A cysteine flanked by two leucines lies on a strand near the C-terminus of the hydrogenase maturation factor HypA from Nitrospirota. This strand and a nearby helix formed the site for a nanobody. All structures and binding effects described here came from computation rather than experiment.

Target: MHELYIAQSILDSAVSHCLESGCNRIESVTIQVGLASGVMSEALNFAFDAIKAGTIAETASLITEKVAPECVCKNCAQIFEPTDSFILICPECQSTDVSITKGFELQMLCLEAI

Starting nanobody: EVQLVESGGGLVRAGGSLRLSCAASLRVLLLINGTMGWFRQDPGKEREFVAAITTLGGTTSYPDSVKGRFTISKDNARNAVYLQMNNLKPEDTAVYYCAVGRGDSTRPEDYDYWGQGTQVTVSS

Co-folded model of the target and the binder:
Amino acid sequence: MHELYIAQSILDSAVSHCLESGCNRIESVTIQVGLASGVMSEALNFAFDAIKAGTIAETASLITEKVAPECVCKNCAQIFEPTDSFILICPECQSTDVSITKGFELQMLCLEAI
Amino acid sequence: EVQLVESGGGLVRAGGSLRLSCAASLRVLLLINGTMGWFRQDPGKEREFVAAITTLGGTTSYPDSVKGRFTISKDNARNAVYLQMNNLKPEDTAVYYCAVGRGDSTRPEDYDYWGQGTQVTVSS
């Protein structure tokens, strides 16, 4: 259900951009999906395939680019990739005062059209 | 599959003008939050940033060396980008490349697709 709503939003945006650019067929849609977003790329692809029929995206491929989570320590400014999604500790100073700065992305990047 | 083709280069006298064009040859790449740009390169040197325009908002950027003389513009309906070069100087002589990339950057490594280049020669 959540992925179906997201897929519909992607499709609508892709169709709108394609038509505004004087094109009438979408060949691919590339999206950025953060690994901490909770969105499963396979489920999103399945949902997109289910709704694209009868649209100018009927033959389009949905391409996902994954973004690994990244943290910054507020105590020492160390940038690191978290090793555990439940416990965030700076590997340099062991502070728990840490912000997640990447991994929640869910956005369209580009599309190929004719 | 996405190919960028530059045109409009050539030989021109100092003080003259040229207009470069860049368009996709067949399949069009539509950038949601992207940048279209121009770079130039002398033999044996690194590519130099010349101009960029964001696809969202149309914000332009130029280095001081061309500011006021060069103007980048785009045609969204044709997914094309142009570079108007006025008051050309011999130091503007280079191969000019168009490029598209995601994000808003002036660094060549942040651009994903490049044209083959077009020669601009400015004679004194």

Residues are numbered sequentially along each chain. The binder's CDR1 ran beside the target strand, with V28, L30 and I32 forming backbone hydrogen bonds to target A113, L111 and L109, respectively. Each variant was built on and compared with the template, the best design up to that point.

## Variant 1: I32L/N33F/R102N

When I32L/N33F/R102N was modeled, the complex was strongly destabilized. In CDR1, I32 had rested against target H17, M108 and L109, while N33 only grazed L109. In CDR3, R102 had formed a salt bridge with target E65. The variant had no reliable pose, and no single mutation could be blamed.

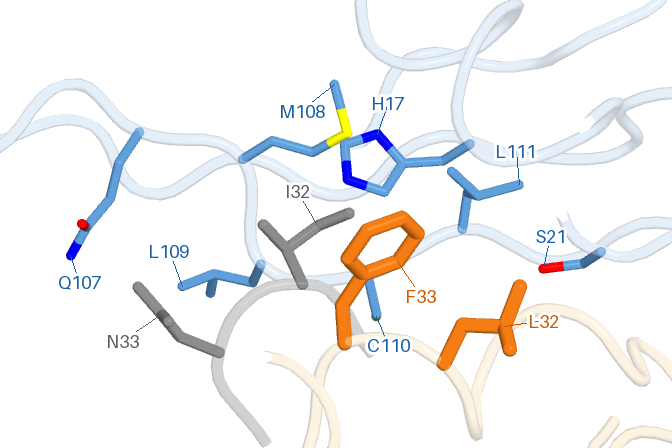
I32L and N33F are overlaid on the earlier pose near target H17, M108 and L109, with old side chains gray, new ones orange and target residues blue. These views use one predicted model apiece and draw its polar contacts as dashes; a bond that most other predictions lack is treated as absent in the text.

## Variant 2: R27Y/L30R/I32F

R27Y/L30R/I32F left the predicted hold on the target far looser, with no dependable placement. R27 had formed salt bridges with target E27 and E112, and L30 had touched target S21 and L111. A charge at 30 or a ring at 32 may have fitted poorly between helix and strand.

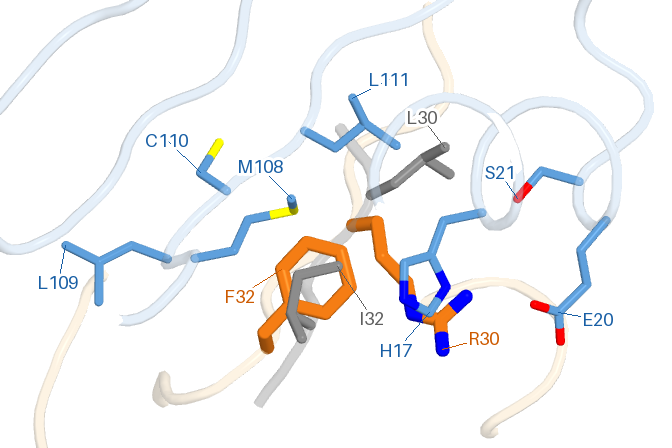
I32F and L30R are shown near target H17, S21, M108 and L111.

## Variant 3: R102N

Modeled alone, R102N appeared to impair binding, and the pose became uncertain. Arginine had paired with target E65 and lain against L109. The shorter, neutral asparagine cannot form a salt bridge, which plausibly mattered in this background.

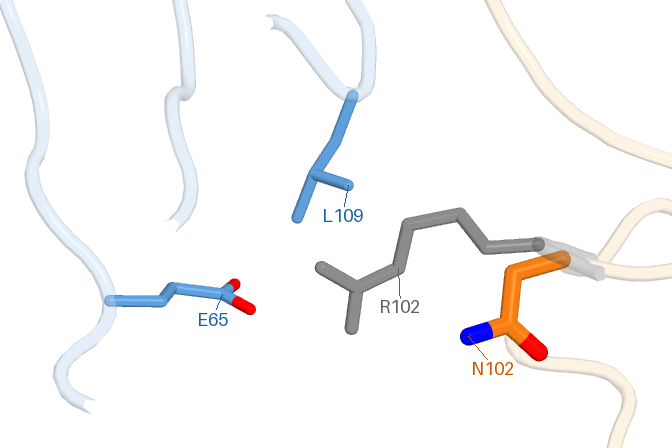
R102N is overlaid on the earlier pose beside target E65 and L109.

## Variant 4: R27T/L30I/R102N

With R27T/L30I/R102N, the target was predicted to find the binder a tighter partner. T27 replaced its salt bridges with a hydrogen bond to target E27, and I30 kept leucine's contacts while also reaching target H17. N102 only brushed target L109, so the CDR1 mutations apparently more than offset it. This variant became the template.

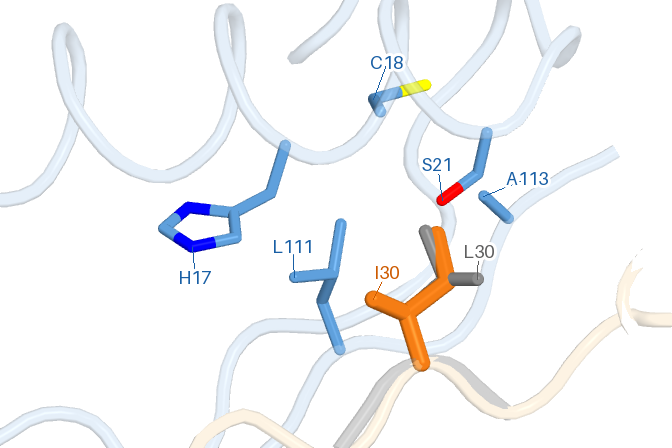
L30I is shown among target H17, C18, S21 and L111.

## Variant 5: V28M/L31H

Modeling V28M/L31H greatly destabilized the complex and left its arrangement unresolved. V28 had sat against target C23 while pairing with the A113 backbone, and L31 had skimmed target L109 and C110. Methionine's length or histidine's polarity could have disturbed this stretch of CDR1.

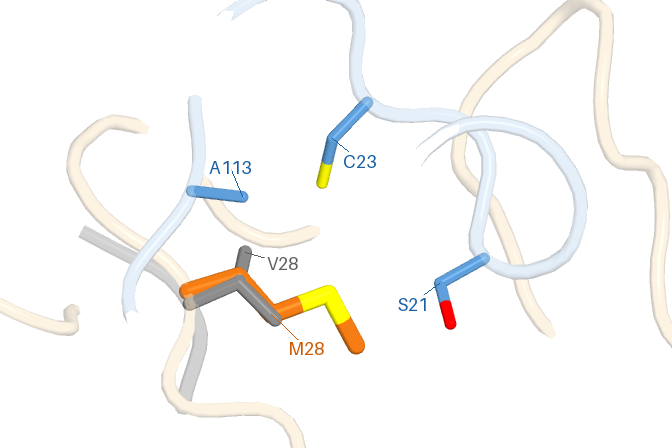
V28M is shown near target S21, C23 and A113.

## Variant 6: I30L

Reverting with I30L left the computed hold much looser, without a trustworthy pose. This isolated isoleucine's contribution in the template. Its branch at the beta carbon favors an extended backbone, and may have supported pairing with target L111 while fitting against H17 and S21.

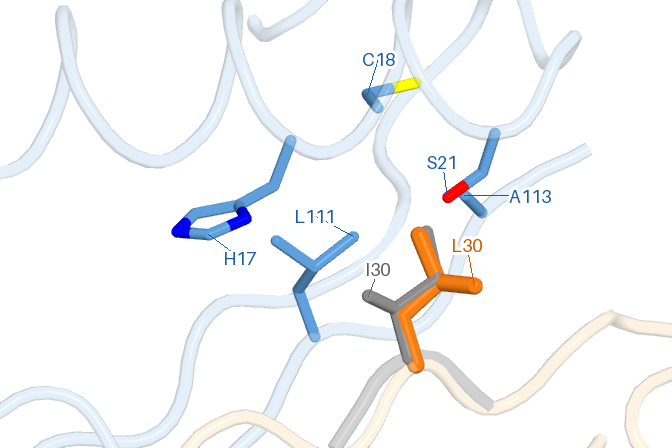
I30L is shown beside target H17, S21 and L111.

## Variant 7: I30F/I32L

In the model, I30F/I32L appeared to impair binding severely, and no convincing pose emerged. Both isoleucines had touched target H17 and hydrogen-bonded to the target strand. Neither replacement is beta-branched and phenylalanine is bulkier, so backbone preference or crowding may have been responsible.

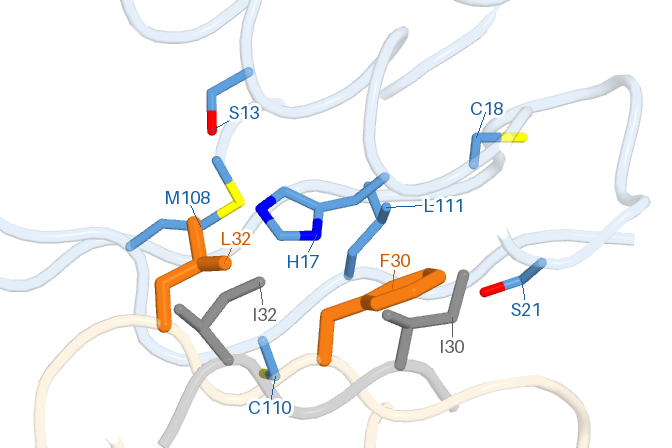
I30F and I32L are shown near target H17, S21, M108 and L111.

## Variant 8: L31V/Y113F

L31V/Y113F made the binder a tighter predicted partner. V31 stayed peripheral, but where Y113 in CDR3 had scarcely reached target E112, F113 settled against target T30 and L109. Losing the hydroxyl may have suited that largely nonpolar patch, though the mutations were not separated here.

The pose shifted. N33 gained contact with target Q107 and a backbone hydrogen bond to M108, T27 bonded to target E112, and I32 lost its side-chain contact with target L109. Both mutations were carried forward.

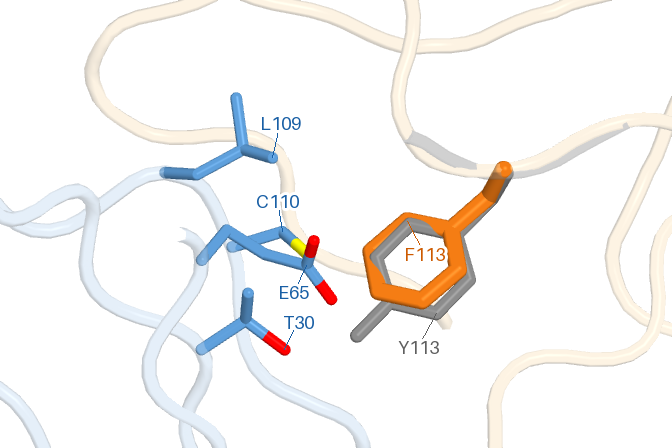
Y113F is shown near target T30 and L109, with the old binder laid onto the new pose.

## Variant 9: L29I/F113Y

When L29I/F113Y was modeled, the stability of the complex was essentially unaffected. I29 touched target C110 as leucine had, while Y113 left target T30 and L109 to hydrogen-bond with E112. The pose moved again, undoing N33's gains but adding a bond from binder N79 to the target S21 backbone. These exchanges may have balanced out, and the template was kept.

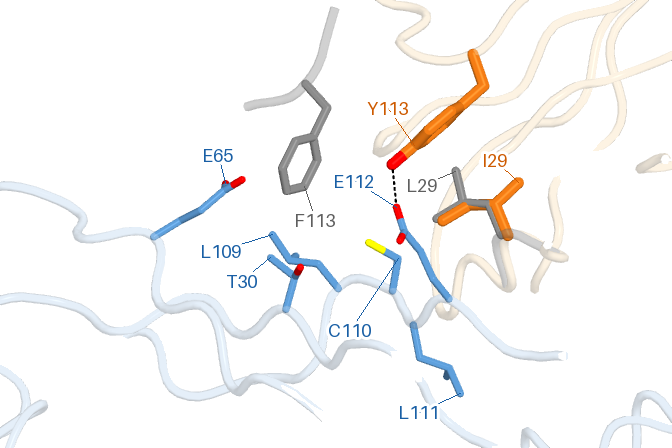
L29I and F113Y are shown near target T30, L109, C110 and E112.

## Variant 10: R107H/D110E

R107H/D110E loosened the predicted hold. In the template's CDR3, R107 had formed a salt bridge with target E70, despite lying near the like-charged target K102, and D110 had paired with that lysine. H107 made no lasting contact and E110 hardly reached the lysine. Losing both ion pairs probably contributed.

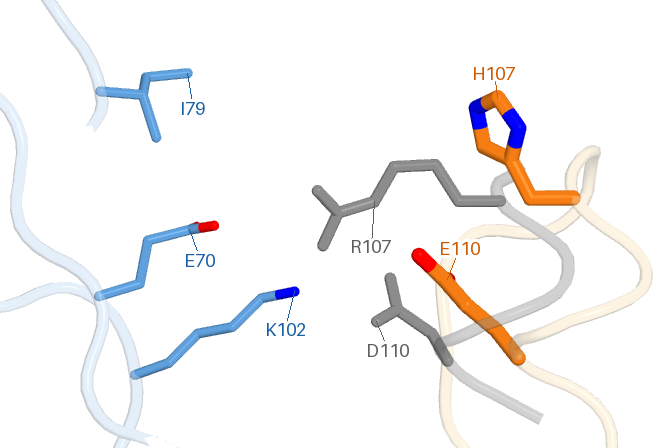
R107H and D110E are shown near target E70, I79 and K102.

## Variant 11: N102R/R107T

N102R/R107T appeared to impair modeled binding. R102 kept asparagine's contact with target Q32 and restored the bridge to E65. However, T107 lost target E70, binder D110 lost target K102, and binder V100 left target L109. One recovered salt bridge apparently did not cover these losses.

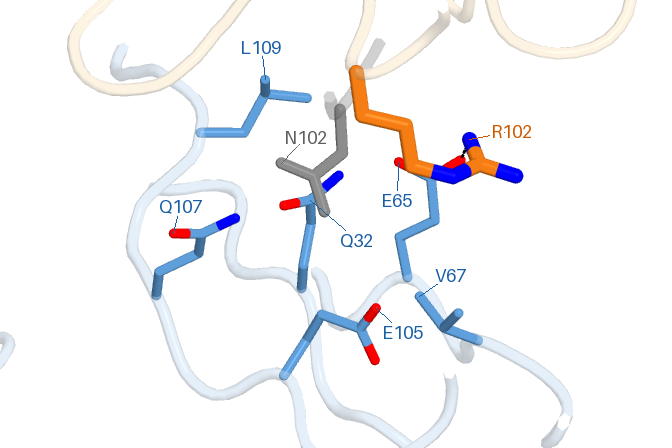
N102R is shown near target Q32, E65 and L109.

## Variant 12: V28I/V100L/R107S

With V28I/V100L/R107S, the target was expected to find the binder a largely unchanged partner. I28 preserved valine's contacts, L100 extended from target L109 to C110, and S107 gave up the bridge to target E70. That bridge was either dispensable or offset by the larger nonpolar side chains. The template stayed.

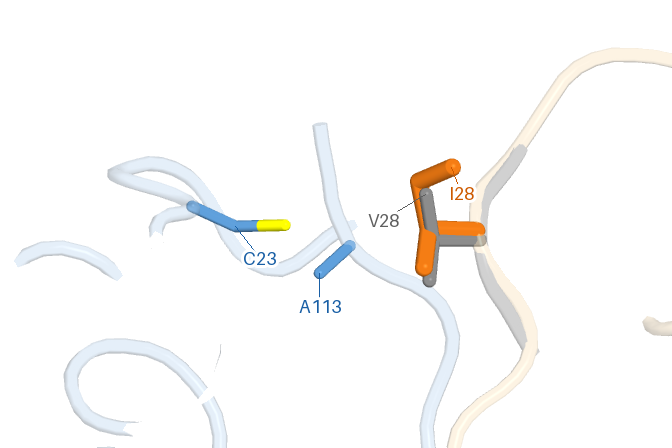
V28I is shown beside target C23 and A113.

## Variant 13: L29I

When L29I was modeled alone, the complex was sharply destabilized and could not be placed reliably. L29 had lain against target C110. Since I29 had been tolerated alongside Y113, its effect seemingly depended on the pose, but the contacts did not explain why.

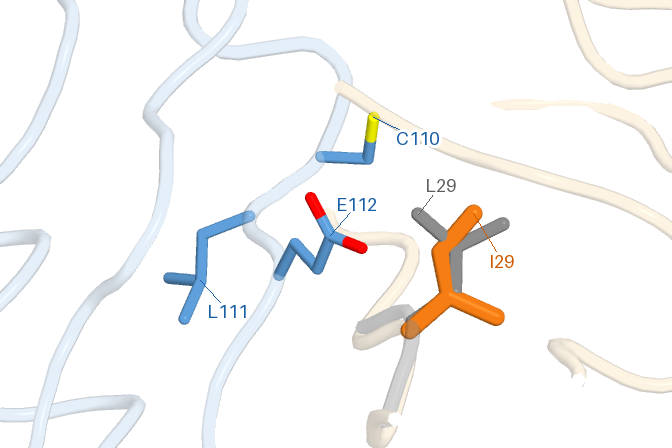
L29I is shown near target C110, L111 and E112.

## Variant 14: V100G

V100G left the computed hold far looser. Valine had covered target L109, whereas glycine made no persistent contact. F113 also slid from target L109 to C110, and N33 lost its backbone bond to target M108. Removing the side chain probably uncovered the leucine and made CDR3 more flexible.

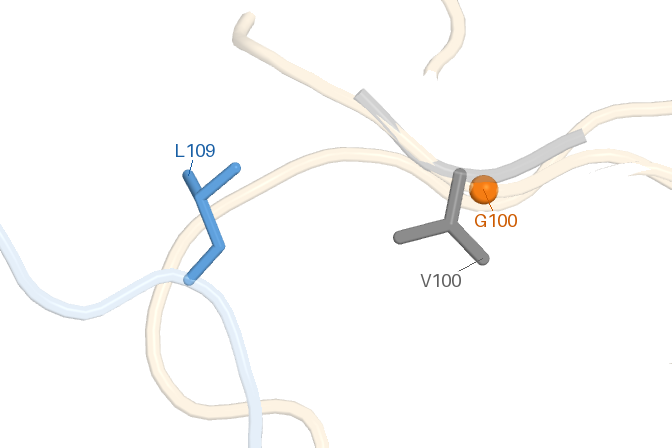
V100G is shown beside target L109.

## Variant 15: D112V

D112V appeared to enhance predicted binding. Aspartate in CDR3 had touched target E65 and L109, placing two negative charges together. Valine kept both contacts, presumably relieving the repulsion and better matching the leucine. F113 moved from target L109 to C110, and this variant became the template.

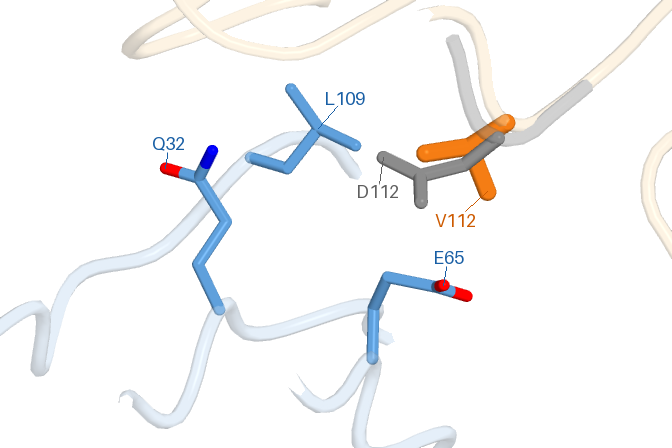
D112V is shown near target Q32, E65 and L109.

## Variant 16: N33V/G34F

N33V/G34F made the binder a much looser predicted partner, with no credible pose. N33 had paired with the backbone of target M108 and L109, and its side chain had also bonded to the M108 backbone. Valine cannot supply that side-chain bond, and a ring replacing G34 may have crowded target L109.

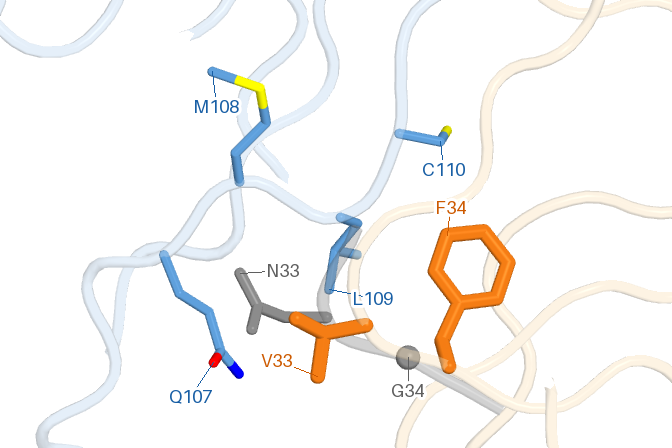
N33V and G34F are shown near target Q107, M108 and L109.

## Variant 17: V31G/N33V/F113L

When V31G/N33V/F113L was modeled, the complex was heavily destabilized and its geometry became doubtful. The variant removed N33's amide and the F113 ring that had met target T30 and C110, while placing flexible glycine within the paired stretch. Any of these could have contributed.

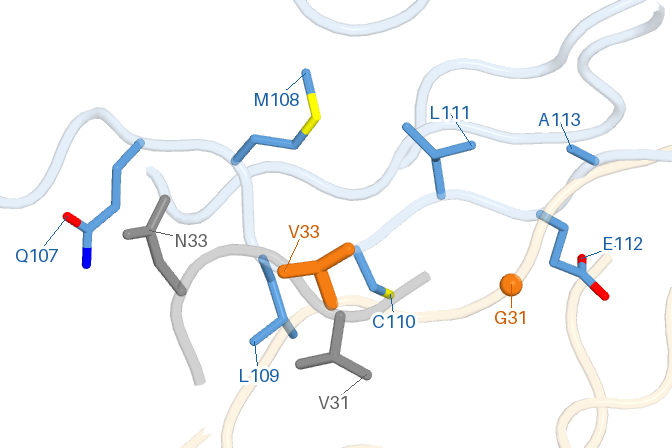
N33V and V31G are overlaid on the earlier pose along target Q107 to A113.

## Variant 18: I30E

I30E left the predicted hold looser. Glutamate kept the backbone bond to target L111 and formed hydrogen bonds with target H17 and S21, but lost isoleucine's nonpolar contact with L111. The new bonds probably did not repay that loss and the cost of partly burying a charge.

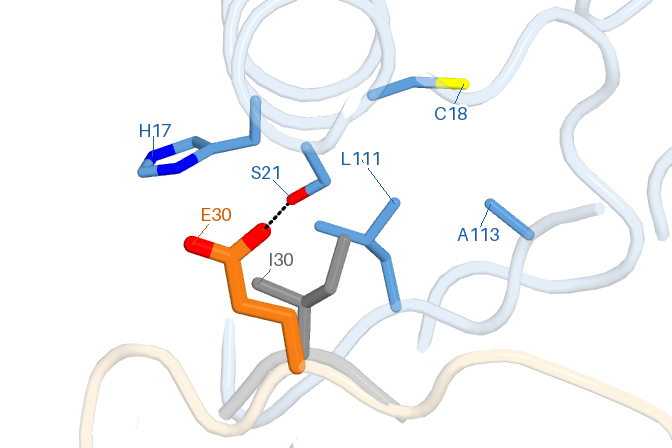
I30E is shown among target H17, S21 and L111.

## What the target wants

Variant 15 was the best overall, carrying R27T/L30I/L31V/R102N/D112V/Y113F. It had a confidently modeled interface and far better predicted binding than the starting nanobody.

Final nanobody: EVQLVESGGGLVRAGGSLRLSCAASLTVLIVINGTMGWFRQDPGKEREFVAAITTLGGTTSYPDSVKGRFTISKDNARNAVYLQMNNLKPEDTAVYYCAVGNGDSTRPEDYVFWGQGTQVTVSS

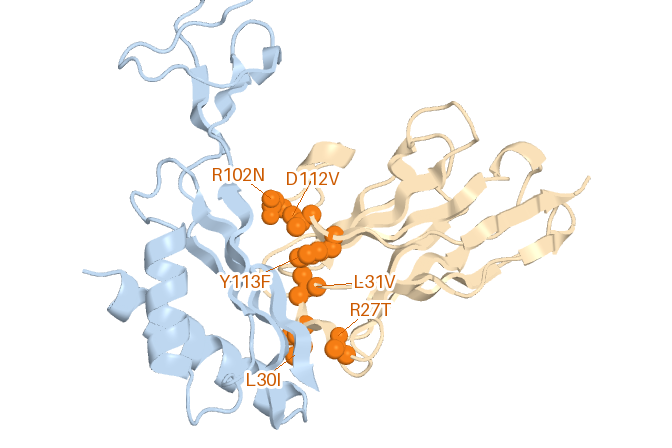
The final complex is shown with the target pale blue, the binder pale orange and the mutated side chains as orange spheres.

The predictions favored a CDR1 paired backbone to backbone with target M108 through A113. Isoleucine suited binder position 30 better than leucine or glutamate. Valine or isoleucine at 28, leucine at 29, isoleucine at 32 and asparagine at 33 accompanied the favored designs, although the evidence at 28, 32 and 33 came from combined mutations.

In CDR3, the predictions favored nonpolar cover for target L109 and C110: an aliphatic side chain at 100, valine at 112 and, less certainly, phenylalanine at 113. Binder D110 paired usefully with target K102 as far as the combined variants could show, while the arginines at 27, 102 and 107 proved replaceable in some backgrounds. The models argued against glycine at 100, an acid facing target E65, and charged or aromatic side chains at 30.